The target is the polyisoprenoid-binding protein YceI from Actinokineospora.

Target sequence: MTAGVTPVAIELPESARYRLVPTRCSARFTVTKLGLFRVSGEFTVSSGAVSVADGVARVHAELDAASFRTAMSQRDKDIKSAKFLDVAVFPTLSYDGELVGDRIEGTLRVRDRLVPTDLALTVVHFGPDRVDATATARIDRFEAGLTKAKGIVGQFVDIALTVTLVRSEGERT

Starting binder, the first baseline: SFNLPNENREINKKGSASPEEMKIVKKLLKKVLKKFSMAERKELLSDFKKLRDKHNGKPKWITELYNVTKSFVQ

Co-folded model of the target and the binder:
């Protein structure tokens, strides 16, 4: 009887294709500095899709590596350089995973490194042509090769995602 | 190291630190500041300023760490 947001059960068709709507997506991250202060930033989601075949949902998503942004432009420039993300050579971060229950099990590619990354998924709205969801993850930035300020800035990165998926035209079950 | 990311340090808790604890914390903070760029130092100074203002300058260690950080910006 309430008007609040209620998580809904995921009910997949046997076959479907969805794509992310980048302008309705956000990818934010947070680390801790000196055990006291939080540093936050974001990437732009550039593309993504969910493909369902035989009731199995597989996820692919891409982030624009050059879009890396925090509150300090010098940090942004340093992280995007050849020492870390090397955005001139590796213009995207990519994710591939599979929906397993209320989680997505998968791998994030950062530069030439693969980082096991599981997403804890909450579906906020699940309709015939549109899905809105949030997801969280925690990754080890050292496995991603992002070792700036080791010992000062925390090893683990908390990730918060907001996504909108729309069903692709002409692909209906 | 200073307030290690995977360690829970007493620096953000209310109360006083002993003089010996403050010497250690200041030494570690200075090591951090020496590694920081000027932009990073200014960001950290802003962080400590906000923390000090939020707690009305109490406890004293907040103001002391603010002052150490400020000395690396000027």
């Amino acid at each position: 009887m309430t008007a609040g947001v209620t998580p809904v059960a995921i009910e997949l068709p046997e076959s479907a294709r969805y794509r992310l709507v980048p302008t309705r997506c956000s990818a934010r991250f947070t680390v801790t500095k000196l055990g006291l202060f939080r540093v936050s930033g974001e990437f732009t989601v550039s593309s993504g899709a969910v493909s369902v075949a035989d009731g199995v949902a597989r996820v692919h998503a891409e982030l624009d590596a050059a879009s890396f942004r925090t509150a300090m432009s010098q940090r942004d420039k340093d992280i995007k350089s050849a020492k870390f993300l090397d955005v001139a050579v590796f213009p995207t971060l990519s994710y591939d995973g599979e929906l397993v229950g209320d989680r997505i099990e998968g791998t994030l590619r950062v530069r030439d490194r693969l980082v096991p990354t599981d997403l804890a998924l909450t579906v906020v709205h699940f309709g015939p042509d549109r899905v809105d969801a949030t997801a969280t993850a925690r990754i080890d930035r050292f496995e991603a090769g992002l070792t700036k300020a080791k010992g000062i800035v925390g090893q683990f990165v908390d990730i918060a995602l907001t996504v909108t998926l729309v069903r692709s035209e002409g692909e209906r079950t | 190291s200073f307030n290690l990311p995977n360690e829970n340090r007493e620096i953000n808790k209310k109360g006083s630190a002993s003089p010996e604890e403050m010497k250690i914390v200041k030494k570690l903070l200075k090591k951090v500041l020496k590694k920081f760029s000027m932009a990073e130092r200014k960001e950290l100074l802003s962080d400590f300023k906000k923390l000090r203002d939020k707690h009305n300058g109490k406890p004293k260690w907040i103001t002391e760490l603010y002052n150490v950080t400020k000395s690396f910006v000027q």

Every structure and effect described here is a computational prediction, judged at the binding interface rather than measured.

How is predicted binding affected by changing the binder with L44->P and F48->W? Very negatively. In the baseline, both residues sit in helix 3 and rest against the target's F37, with L44 also reaching L34. The variant has no reliable pose. Proline within a helix is a likely culprit, but the changes come together.

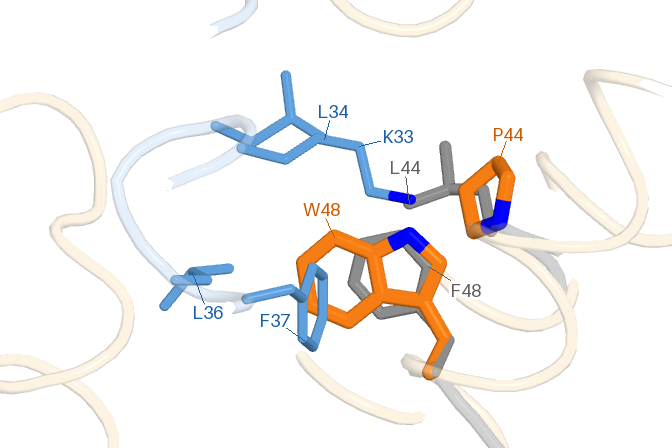
L44->P and F48->W overlaid on the baseline pose near the target's K33, L34, L36 and F37, with old side chains gray, new ones orange and target residues blue. These views use one predicted model apiece and draw its polar contacts as dashes; a bond that most other predictions lack is treated as absent in the text.

Do L44->F and F48->I strengthen the binder's hold? No, predicted binding gets much weaker. Both positions stay hydrophobic, yet the model cannot place the binder with confidence. This suggests that shape matters around the target's L34 and F37.

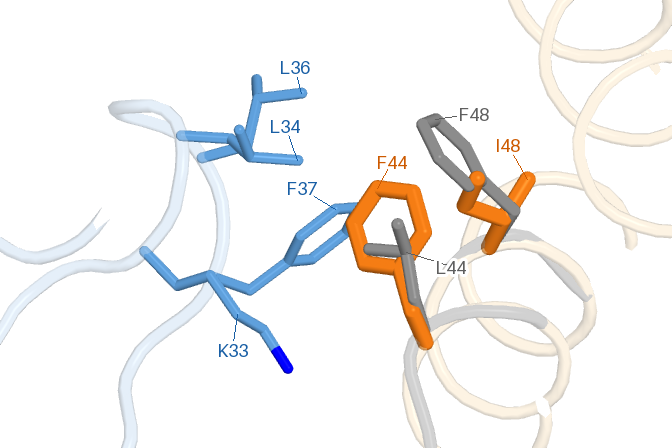
L44->F and F48->I overlaid on the baseline pose near the target's K33, L34, L36 and F37.

Should L4->Q with L44->Y be considered a gain-of-binding variant? No, it is predicted to lose heavily. L4, in helix 1, only grazes the target's G151, while L44 lies against L34 and F37. No dependable pose emerges, perhaps because tyrosine fits poorly in leucine's space, though glutamine may contribute.

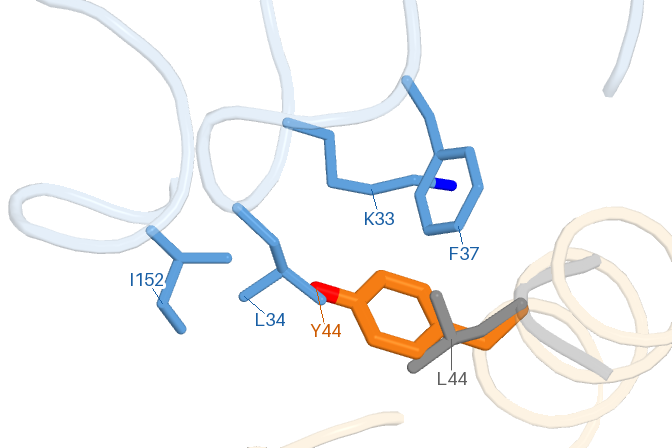
L44->Y overlaid on the baseline pose near the target's K33, L34, F37 and I152.

Is F36->V an upgrade? No, a large predicted downgrade. The binder's F36 sits in a loop and leans on the target's I152. This change alone leaves the pose uncertain, probably because valine is too short to replace the ring's packing.

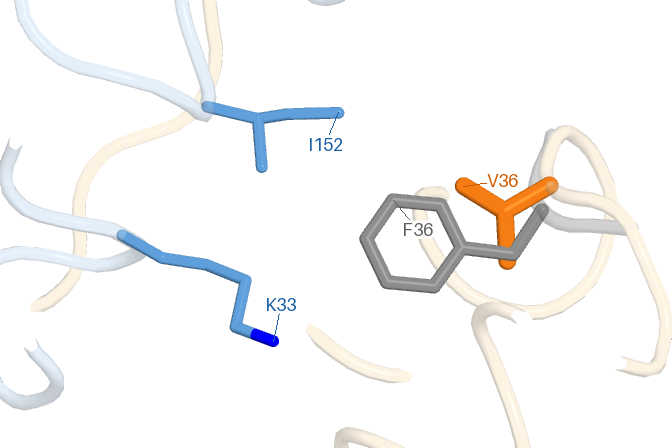
F36->V overlaid on the baseline pose near the target's K33 and I152.

How do N12->L and E43->W affect predicted binding? Very negatively. N12, in helix 1, touches the target's L36. E43, in helix 3, forms salt bridges with the target's K33 and R75 and lies against M72. The variant finds no convincing placement, and losing the negative charge is a plausible cause.

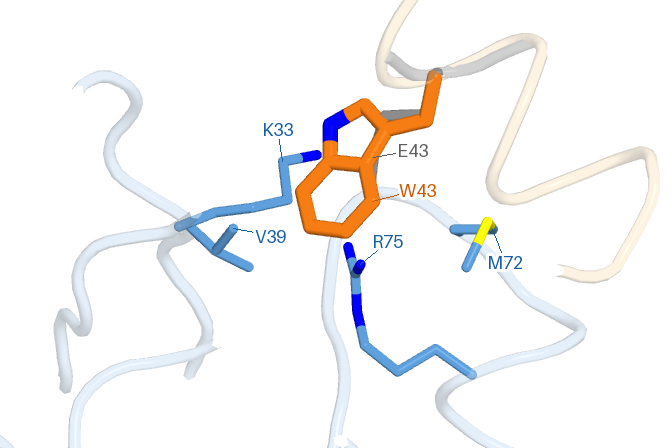
E43->W overlaid on the baseline pose near the target's K33, V39, M72 and R75.

Do A39->L and E43->Y tighten the binder's grip? No, modelled binding is far weaker. A39, in helix 3, only brushes the target's M72 and Q74, and tyrosine cannot reproduce E43's salt bridges. The pose is again unreliable, and either change could be responsible.

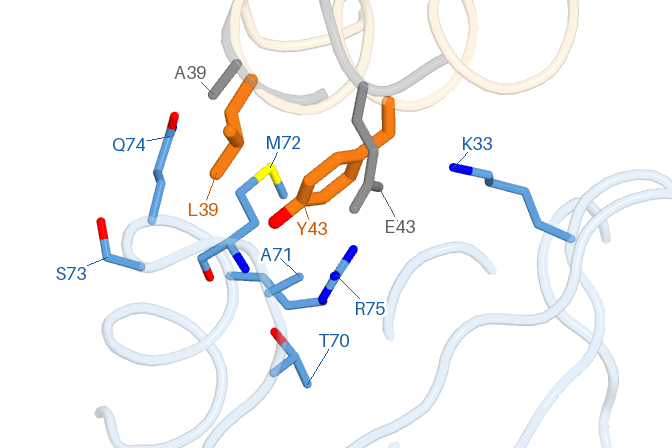
A39->L and E43->Y overlaid on the baseline pose near the target's K33, M72, Q74 and R75.

Does L44->I count as a gain-of-binding variant? No, it loses predicted binding. Isoleucine keeps the contact with the target's L34 but touches K33 in place of F37. Since even an isomer falls short, this site appears to favor leucine's particular shape.

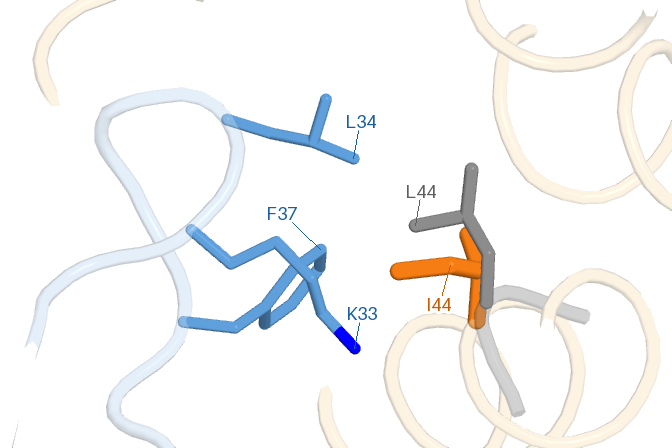
L44->I beside the target's K33, L34 and F37.

Is E40->Y an upgrade? Yes, a large predicted upgrade. E40, in helix 3, lies against only the target's M72. Tyrosine keeps that contact, adds Q74 and R75, and hydrogen-bonds to D78. Its ring offers a broad packing surface, and its hydroxyl can donate to an acidic group that glutamate would tend to repel. Elsewhere, the binder's W61 gains the target's L36, while its V32 loses L34. Y40 enters the baseline.

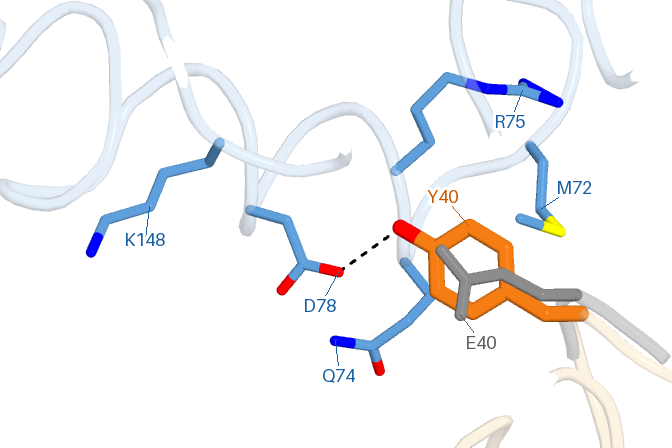
E40->Y beside the target's M72, Q74, R75 and D78.

How is predicted binding affected by F2->Y? It isn't, really. In the current baseline, this loop residue just skims the target's G151 and I152, and tyrosine settles against I152. The binder's N8 also gains a hydrogen bond to the target's L34 backbone, and its A39 meets Q74. These extra contacts bring no clear benefit, so F2 stays.

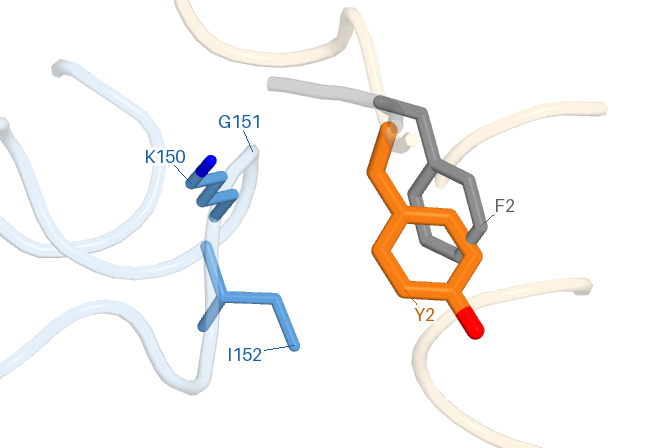
F2->Y beside the target's K150, G151 and I152.

Do N3->K and E43->Y strengthen the hold on the target? No, predicted binding drops sharply, and no trustworthy pose remains. N3, in a loop, has only glancing contact with the target's L34, G151 and I152. Losing E43's bridges to K33 and R75 seems the likelier cause, though it is not isolated.

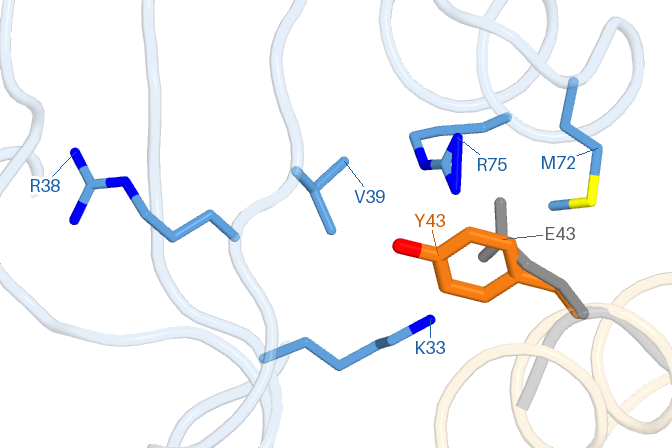
E43->Y overlaid on the baseline pose near the target's K33, M72 and R75.

Should A39->P with F48->W be considered a gain-of-binding variant? Yes, it gains predicted binding. Proline rests against the target's Q74, which alanine hardly reaches, and its position near the start of helix 3 is one where proline is often tolerated. Tryptophan covers the target's L36 and F37, as phenylalanine does in this baseline, but with a larger ring. Neither change can take sole credit, and both carry forward. Their success casts more suspicion on P44 in the first trial.

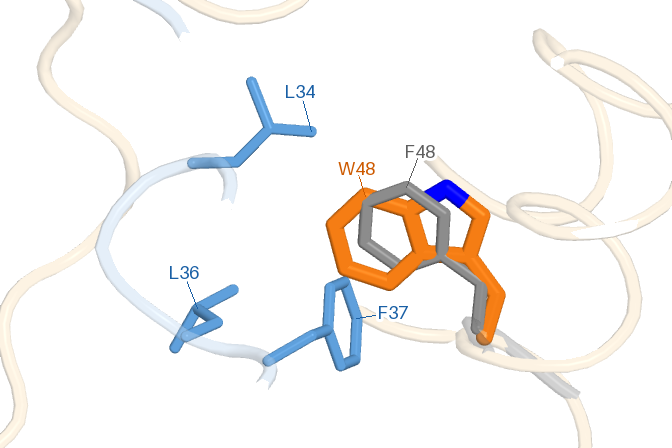
F48->W beside the target's L34, L36 and F37.

Are E7->L and N12->Y an upgrade? Yes, a predicted upgrade. Both sit in helix 1. E7 grazes the target's L36, and leucine there makes no lasting contact. N12 has no steady contact in this baseline, whereas tyrosine lies against L36, a natural partner for its ring. The binder's P5 also gains the target's L34 and G151, and its N8 hydrogen-bonds to the L34 backbone. Helix 1 seems better seated, although the two changes cannot be separated. Both join the baseline.

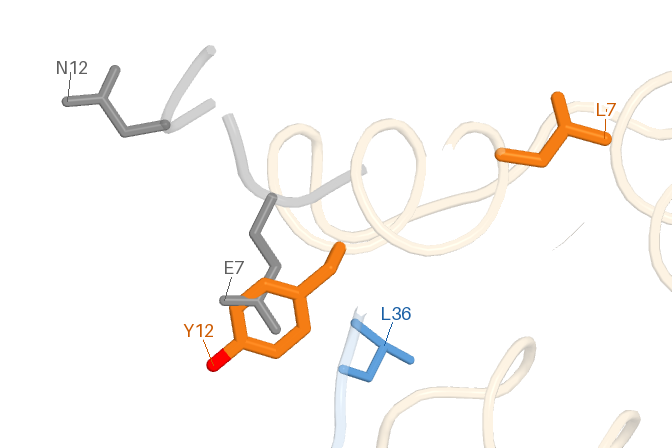
E7->L and N12->Y near the target's L36, with the earlier binder overlaid on the new pose.

What do W48->L and L51->Y do to predicted binding? They harm it greatly. Leucine at 48 keeps the target's F37 but gives up L36. Tyrosine at 51, further along helix 3, touches F37 just as leucine does. The binder's P39 also loses the target's M72. A large ring spanning L36 and F37 may be important, though Y51 could share the blame.

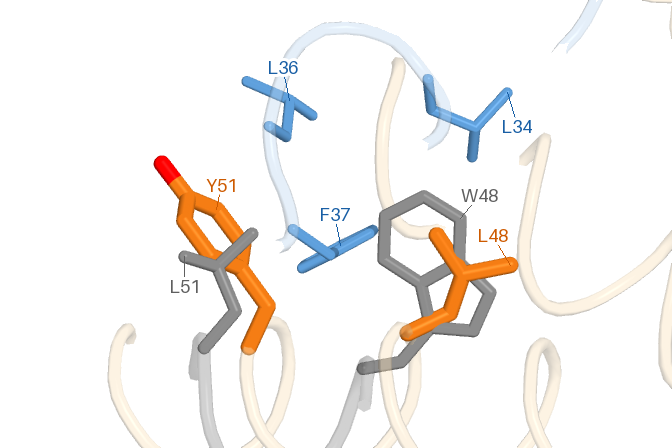
W48->L and L51->Y beside the target's L34, L36 and F37.

Do L4->Q and E43->Y help the binder hold on? No, predicted binding gets weaker. L4 now rests on the target's L34, and polar glutamine only brushes L34 and G151. Tyrosine at 43 keeps the target's M72 but loses both salt bridges, and the binder's P39 slips off M72. Lost hydrophobic contact and lost charge pairing may both contribute.

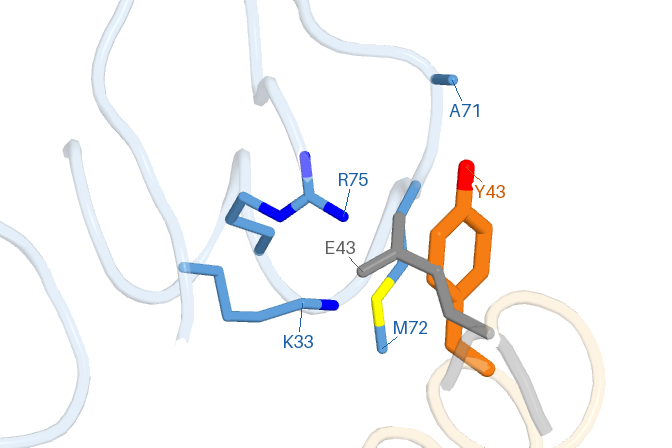
E43->Y beside the target's K33, A71, M72 and R75.

Is L4->I with L51->V a gain-of-binding variant? No, it is predicted to lose binding. Isoleucine still meets the target's L34, valine still meets F37, and the binder's V32 even regains L34. The contacts do not explain the decline, and the baseline stands.

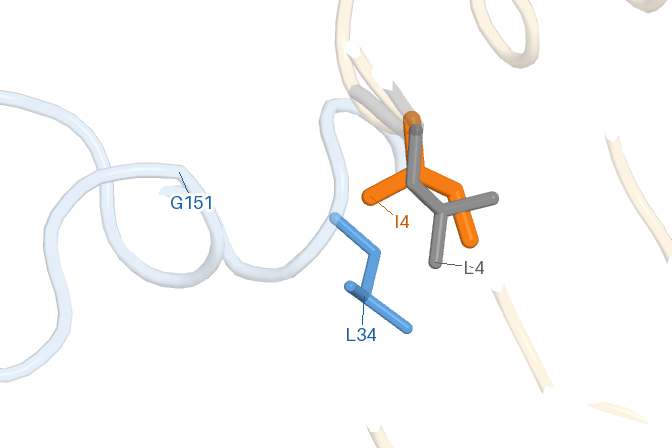
L4->I beside the target's L34 and G151.

The best design combines E7->L, N12->Y, A39->P, E40->Y and F48->W. It has a confidently modelled interface and is predicted to bind far better than the starting binder.

Final sequence: SFNLPNLNREIYKKGSASPEEMKIVKKLLKKVLKKFSMPYRKELLSDWKKLRDKHNGKPKWITELYNVTKSFVQ

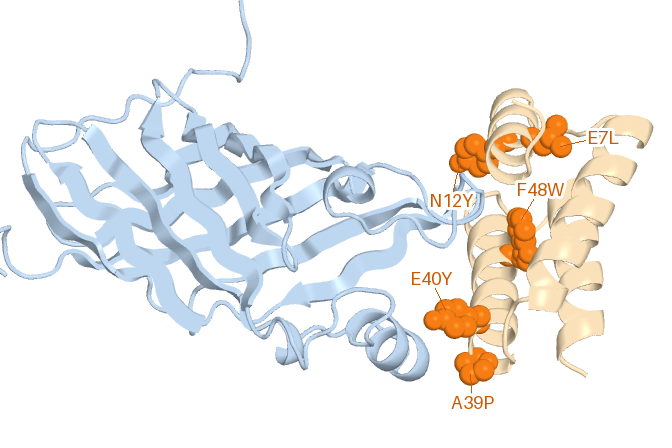
The final complex, with the target pale blue, the binder pale orange and side chains that differ from the start as orange spheres.

For this target, the predictions favor close hydrophobic coverage of L34, L36 and F37. The binder supplies it with leucines at 4, 44 and 51 and aromatic rings at 12, 48 and 61, supported by P5 and by N8's hydrogen bond to the L34 backbone. The target's I152 is covered by the binder's V32 and the large ring of F36.

On the more polar part of the site, the predictions favor acidic side chains: the binder's E43 pairs with the target's K33 and R75, and its D47 with K33. Tyrosine at binder position 40, the clearest single gain, lies against the target's M72 and R75 while hydrogen-bonding to D78, and P39 beside it covers M72 and Q74.

The predictions argue against shrinking the binder's F36 to valine or replacing L44, even with isoleucine. Aromatic replacements for E43, smaller aliphatic side chains at 48 and substitutions at 4 or 51 also look unfavorable, though these appear only in paired changes. Extra contacts alone do not guarantee better predicted binding, so side chains should match the target's local shape and charge.